# Side-chain changes in a minibinder against a Helicobacter pylori toprim domain-containing protein

The target was a toprim domain-containing protein from Helicobacter pylori.

Target sequence: MFNMYKNCVFIIESPNKIAKIKELTGSSFVFATGGHFVELVNIEVGKEFNPIFEIKKSTDKKKDRSTHINHMINQCKDKVVYIATDPDREGYGIGYKFYEKIKNLAKTIYRTEFHEITKSGVEKGLNNAVLFSQSNLNLYYSWLGRIVSDQFIGFTLTPYLRKNIKNFEVSAG

Starting minibinder sequence: MNKEEFIKMIEEAFKRFLKENKEEIEIMKKDPKLYQEFKKEYRKVKKEIKKIFEEIIKEMNEAQK

Predicted structure:
Amino acid sequence: MFNMYKNCVFIIESPNKIAKIKELTGSSFVFATGGHFVELVNIEVGKEFNPIFEIKKSTDKKKDRSTHINHMINQCKDKVVYIATDPDREGYGIGYKFYEKIKNLAKTIYRTEFHEITKSGVEKGLNNAVLFSQSNLNLYYSWLGRIVSDQFIGFTLTPYLRKNIKNFEVSAG
Amino acid sequence: MNKEEFIKMIEEAFKRFLKENKEEIEIMKKDPKLYQEFKKEYRKVKKEIKKIFEEIIKEMNEAQK
Repeated sequence: MFNMYKNCVFIIESPNKIAKIKELTGSSFVFATGGHFVELVNIEVGKEFNPIFEIKKSTDKKKDRSTHINHMINQCKDKVVYIATDPDREGYGIGYKFYEKIKNLAKTIYRTEFHEITKSGVEKGLNNAVLFSQSNLNLYYSWLGRIVSDQFIGFTLTPYLRKNIKNFEVSAG
Repeated sequence: MNKEEFIKMIEEAFKRFLKENKEEIEIMKKDPKLYQEFKKEYRKVKKEIKKIFEEIIKEMNEAQK
């Protein structure tokens, strides 16, 4: 990797892979989200379908997920960015949500898939990189469908059931 | 992902909800008015999630162009 990627930004999931990706790409700009960094908080269904995500709140007062993610976004400004989250449904979910944050800031955004974190695996991924908009977005929509199916019932039926059971118990007793 | 896979996700989510809340639903069945209202809400939510999935499929198809 003859410094071709030296000034490119790499976005990955797992912090434990940062050092190896720096080594194999020659880039100093490798950042990890630490997994999923947004949560679904609402769904609007009017003229347009609009799932509303917010950056996850830290449960640890000493950590600020929002500051970390915003730093990563700022590092992408006017840069060539490779979104190299895992090549599966969850990785596309993470990748797409980060892409949304940088799509109007970065110079160019690629999707690259590393199936192995080895010299040959990274070289293959970089050689096969595509514009993010031309990547396998079916995996993102699969992720979105799962999130909606898991969470929408929790927004609607579960609270409805709990409220009505409490009301019945009070009325009967 | 295709329409059939999304339908399966919806069916599995509702099956899981029914299983996890089985005791609460049996309590509601003891009051026919309350149970009728629950069934209406259940159908409403099912219709809403189906509409949401239709929008997801639409966006997925547009993104592939």

Nothing was measured at the bench; all structures and all effects on binding were computational predictions.

## Contacts along the two binder helices

With Glu24Asp, in the binder's first helix, predicted affinity for the target stayed about the same. Like the glutamate, the shorter aspartate lay against target Leu161 and Ile165, and it added a salt bridge to target Arg162. Charge pairs exposed to water often contribute little, which may explain the lack of benefit. The starting design remained the parent, the best design so far and the basis of the next variant.

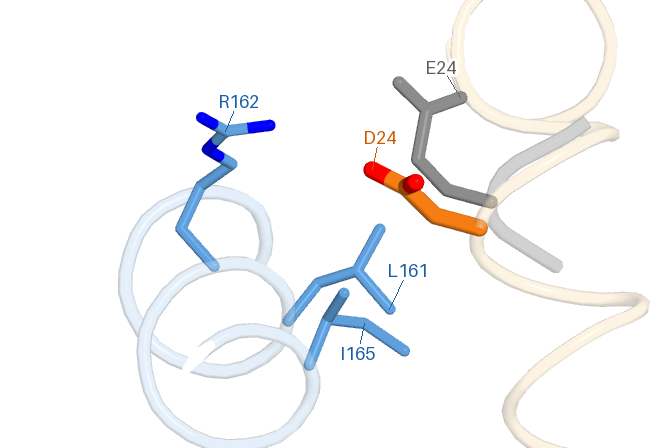
Glu24Asp, with the old side chain in gray, the new one in orange, and target Leu161, Arg162 and Ile165 in blue. Only one of the repeated predictions is pictured each time, with dashes for its possible hydrogen bonds; the text follows the consensus of the predictions, so the two can differ.

The predicted effect of Phe14Leu + Ile52Met + Ile56Asn on binding was strongly negative. In the parent, binder Phe14 had touched target Ile153 and Leu157. On the second helix, Ile52 had met target Val45, Phe49 and Phe152, and Ile56 had met target Phe49, Tyr141 and Leu144. The variant could not be placed reliably on the target and was discarded. A polar asparagine plausibly suited these nonpolar neighbours poorly, but no single change could be blamed.

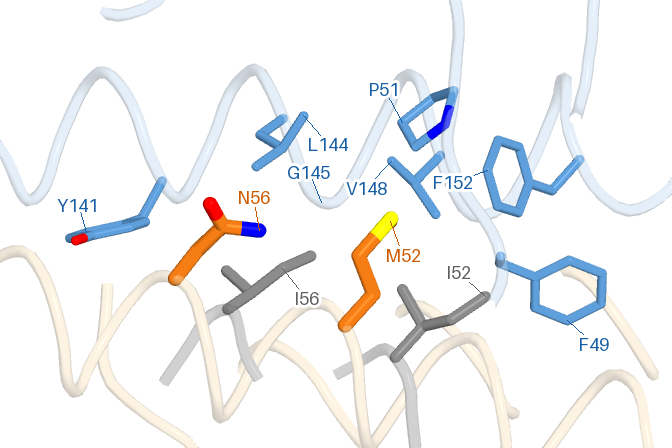
Ile52Met and Ile56Asn, shown with target residues including Phe49, Tyr141, Leu144 and Phe152.

In the Met28Leu variant, modelled recognition of the target was better. Near the end of the first helix, leucine kept the methionine's contacts with target Leu161 and Ile165 and also reached Asn164. Binder Ile25 gained contact with target Leu161, while binder Leu34 lost target Asn164. A less flexible hydrophobic side chain may have settled more readily on this patch. The variant became the parent.

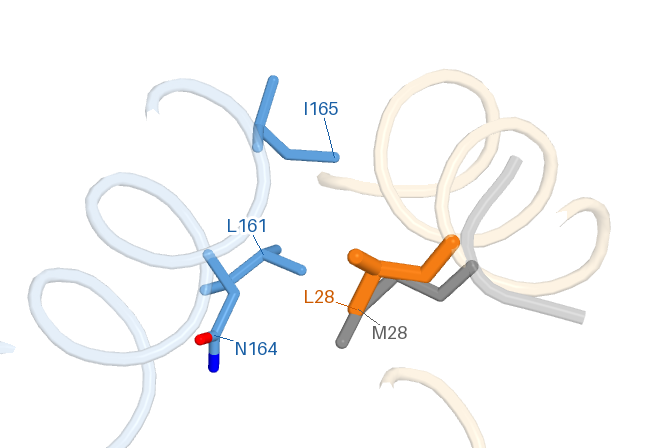
Met28Leu beside target Leu161, Asn164 and Ile165.

With Leu34Lys + Ile56Leu, at opposite ends of the second helix, predicted affinity decreased. Binder Leu34 had rested on target Phe168, whereas lysine only grazed target Tyr160, Asn164 and Phe168. Leucine at binder position 56 kept target Phe49 and Leu144 but lost Tyr141, and binder Phe14 and Tyr42 both lost target Leu157. Thinner nonpolar packing was a likely cause, and neither change was kept.

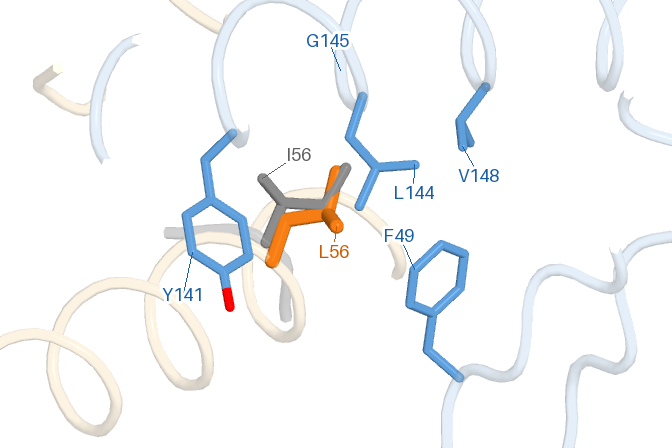
Ile56Leu among target Phe49, Tyr141, Leu144, Gly145 and Val148.

## The second helix and its surroundings

The computed effect of Ile49Leu + Glu59Gln + Met60Gln on binding was positive. Binder residue 49 stayed on target Phe152 and exchanged target Val148 for Ser149, while binder Ile56 picked up Val148. Binder Gln59 remained against target Tyr141 and added a hydrogen bond to the backbone of target Phe49; binder Gln60 kept target Tyr141 but lost Asn138. Neutral amides may have suited this end of the site, although the individual contributions were not separated. All three changes passed into the parent.

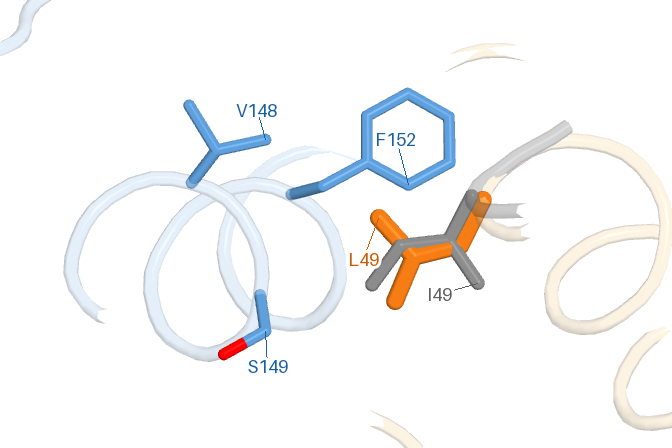
Ile49Leu next to target Val148, Ser149 and Phe152.

In the Ile56Arg variant, predicted recognition was much poorer. Isoleucine had contacted target Phe49, Tyr141, Leu144 and Val148, but arginine retained only the aromatic partners. Further losses included the contact between binder Gln59 and target Tyr141. The hydrophobic patch probably could not accommodate a long, charged side chain, which is costly to remove from water. The parent kept Ile56.

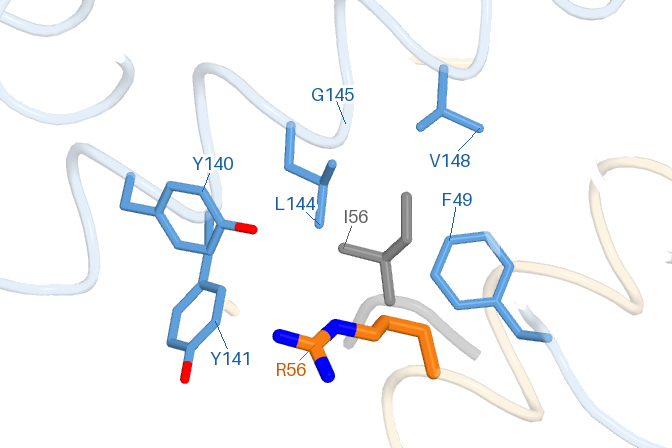
Ile56Arg with target residues including Phe49, Tyr141, Leu144 and Val148.

With Glu41Leu, affinity was expected to remain about level. Both side chains lay on target Leu157 and Tyr160. Binder Leu34 and Glu37 gained hydrogen bonds with target Tyr160, but on the first helix Glu24 lost target Leu161, and Leu28 lost target Asn164 and Ile165. The gains and losses may have cancelled, and the change was not adopted.

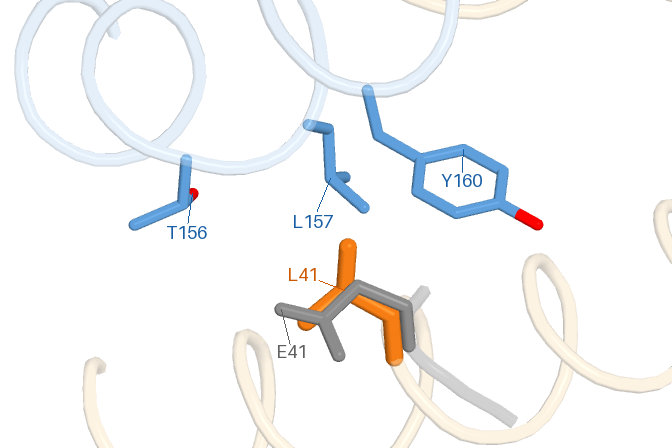
Glu41Leu alongside target Thr156, Leu157 and Tyr160.

The modelled effect of Glu24Leu + Tyr42Phe + Leu49Gln on binding was strongly negative. In the parent, Glu24 had touched target Leu161 and Ile165, Tyr42 target Leu157, and Leu49 target Ser149 and Phe152. No dependable arrangement of the complex emerged, so the new contacts were unknown. Placing polar glutamine beside target Phe152 was one possible cause, but either other change could have contributed. The parent was retained.

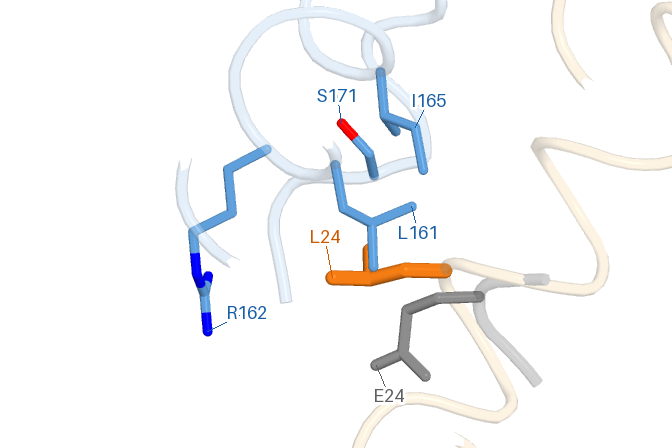
Glu24Leu, shown with target Leu161, Arg162, Ile165 and Ser171.

## The centre of the interface and the turn between the helices

In the Glu12Leu + Lys30Met variant, predicted recognition was essentially unaltered. Binder residue 12 made no lasting contact with the target in either form. At the end of the first helix, methionine leaned on target Phe168 as lysine had, presumably because both offer a flexible nonpolar stretch to the ring. Neither change was carried forward.

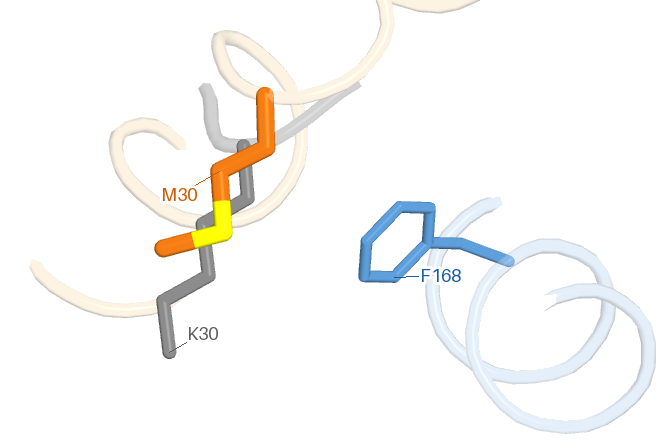
Lys30Met beside target Phe168.

With Ala13Ser + Phe17Tyr, in the middle of the first helix, predicted affinity increased. Alanine had simply touched target Ser149, whereas serine hydrogen-bonded to both Ser149 and Asp150. Tyrosine preserved the ring's contacts with target Ile153, Leu157 and Leu161, added Gly154, and formed hydrogen bonds with the side chain and backbone of Thr158. Binder Val45 and Leu49 also gained target Ile153. Each new hydroxyl appeared to find polar partners without sacrificing packing, though their shares of the gain were unknown. This variant became the parent.

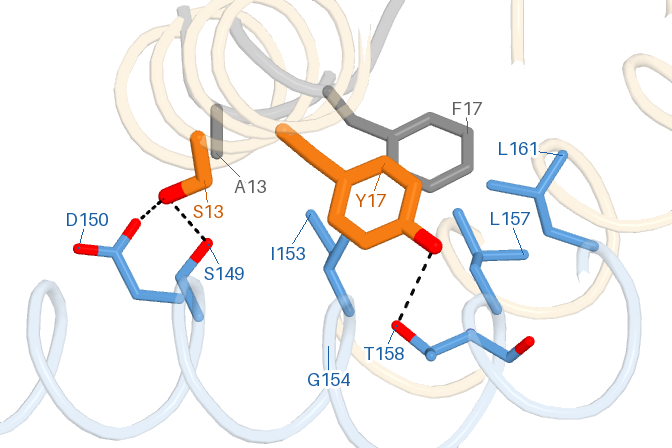
Ala13Ser and Phe17Tyr with target residues including Ser149, Asp150, Ile153 and Thr158.

The predicted effect of Glu48Asp + Phe53Tyr, both in the second helix, on binding was negative. Aspartate maintained the contact with target Phe152. Binder Phe53 had lain against target Gly145 and Ser149, but tyrosine made no persistent contact, and binder Ser13 lost its hydrogen bond to target Ser149. This hydroxyl may have lacked room or a partner, although a cost from the shorter acid could not be excluded. The pair was dropped.

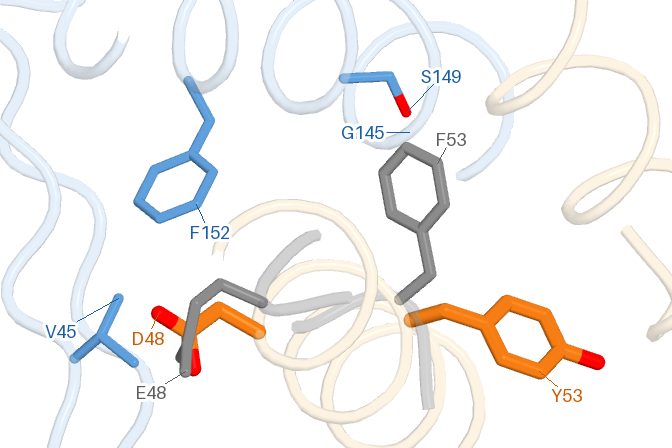
Glu48Asp and Phe53Tyr with target Val45, Gly145, Ser149 and Phe152.

In the variant carrying Leu34Lys alone, modelled recognition was about the same, and the parent was kept. Lysine gave up the leucine's contact with target Phe168 but lay along target Asn164 and hydrogen-bonded to its backbone, apparently an even trade. This pointed to Ile56Leu as the costlier part of the earlier pair, though both the parent and the lysine's contacts differed.

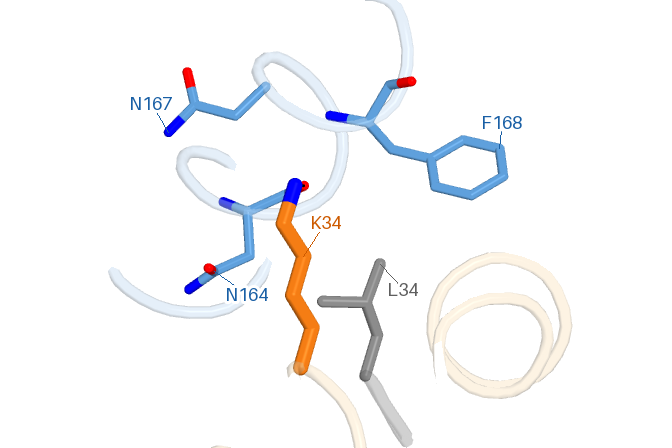
Leu34Lys near target Asn164, Asn167 and Phe168.

With Phe14Ala + Tyr17Glu + Leu34Phe, predicted affinity fell sharply. Alanine lost the ring's contact with target Leu157 and only brushed Ile153. Glutamate kept target Ile153 and a hydrogen bond to Thr158 but lost Gly154, Leu157 and Leu161, and binder Ser13 lost its side-chain hydrogen bonds to target Ser149 and Asp150. Binder Phe34 reached target Asn167 and Ser171 as well as Phe168. Removing two central rings and introducing a charge probably outweighed that addition. The variant was set aside.

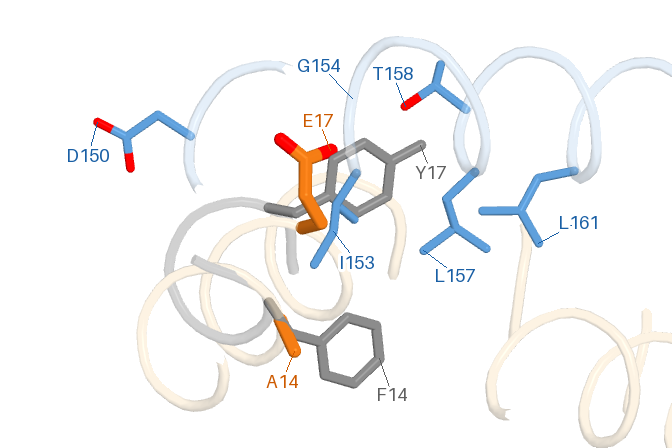
Phe14Ala and Tyr17Glu with target residues including Ile153, Leu157, Thr158 and Leu161.

## The nonpolar faces of both helices

The computed effect of Ile56Tyr on binding was strongly negative. Tyrosine retained the isoleucine's partners, target Phe49, Tyr141 and Leu144, and even hydrogen-bonded to the Tyr141 backbone. However, binder Gln59 and Ala63 lost target Tyr141, and binder Tyr17 lost target Leu161. The bulky ring may have shifted the helices, but other contacts were gained, and the size of the loss was not fully explained. Ile56 stayed in the parent.

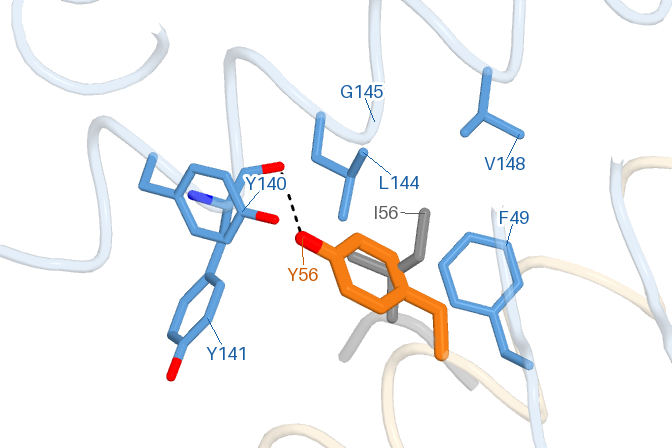
Ile56Tyr among target residues including Phe49, Tyr141, Leu144 and Val148.

In the Phe14Leu + Asn21His variant, predicted recognition was intact but no better. Leucine touched target Ile153 where phenylalanine had touched Leu157, and histidine met target Leu161 as asparagine had. Binder Ser13 and Tyr17 no longer sat closely against target Asp150 and Gly154, respectively. A medium-sized hydrophobic residue thus seemed adequate at position 14 in this setting. The parent was unchanged.

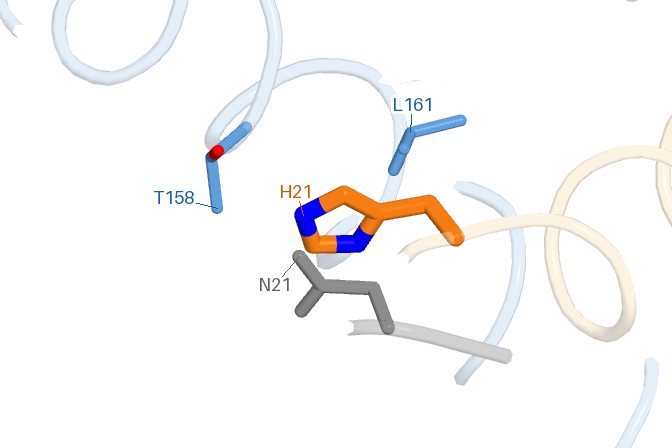
Asn21His beside target Thr158 and Leu161.

With Tyr17Ile + Phe53Leu, affinity was predicted to decrease. Of the tyrosine's partners, isoleucine kept only target Ile153, forfeiting the hydrogen bonds to Thr158. Leucine scarcely reached target Gly145 and Ser149, which binder Phe53 had covered, and binder Ser13 lost its hydrogen bond to Ser149. The smaller side chains probably could not span the same surface, though neither was tested alone. Neither was kept.

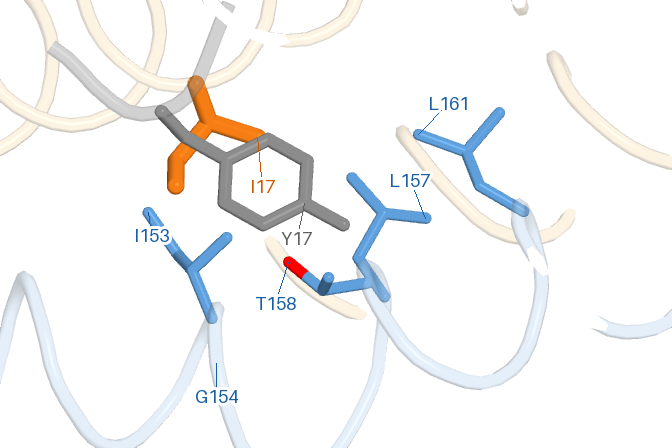
Tyr17Ile with target Ile153, Gly154, Leu157, Thr158 and Leu161.

## The interface as a whole

The best design carried Ala13Ser + Phe17Tyr + Met28Leu + Ile49Leu + Glu59Gln + Met60Gln. Its predicted binding was far better than that of the starting design, and its interface was modelled with confidence.

Final minibinder sequence: MNKEEFIKMIEESFKRYLKENKEEIEILKKDPKLYQEFKKEYRKVKKELKKIFEEIIKQQNEAQK

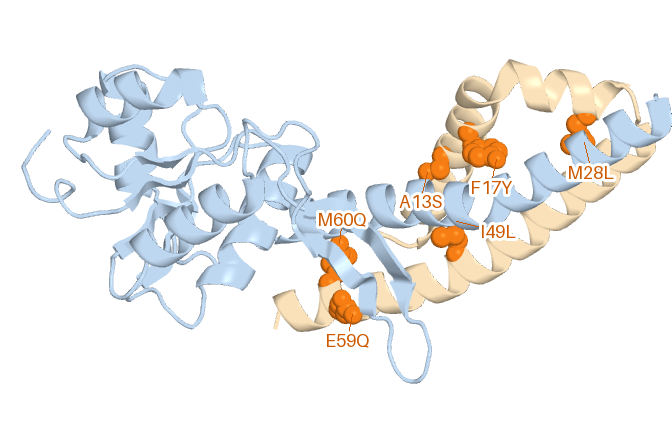
The final complex, with the target in pale blue, the binder in pale orange, and side chains that differ from the start as orange spheres.

The predictions favored two binder helices presenting a largely nonpolar face to the target's helical stretch from Asn138 to Phe168. Binder position 56, against target Phe49, Tyr141 and Leu144, did best with compact, branched isoleucine. Arginine and tyrosine were each very costly there, and combinations containing leucine or asparagine also lost ground. At the other end, leucine was preferred to methionine at binder position 28, beside target Asn164 and Ile165.

The remaining preferences came mostly from combined changes. At the centre, the predictions favored a small hydroxyl residue at binder position 13 for target Ser149 and Asp150, together with tyrosine at 17 to cover nonpolar surface while bonding to target Thr158. They also favored a sizeable hydrophobic residue at binder position 14, phenylalanine at 53 over target Gly145, and leucine at 49 against target Phe152, accompanied by glutamines at 59 and 60 beside target Tyr141.

Binder positions 12, 21, 24, 30, 34 and 41 each accepted a substitution with little predicted effect. The predictions argued against charge or extra bulk at position 56 and, less directly, against a polar residue at 49, a hydroxyl on the ring at 53, or loss of the rings at 17 and 53. An added hydrogen bond or salt bridge was not enough by itself; the favored designs also preserved the nonpolar packing around it.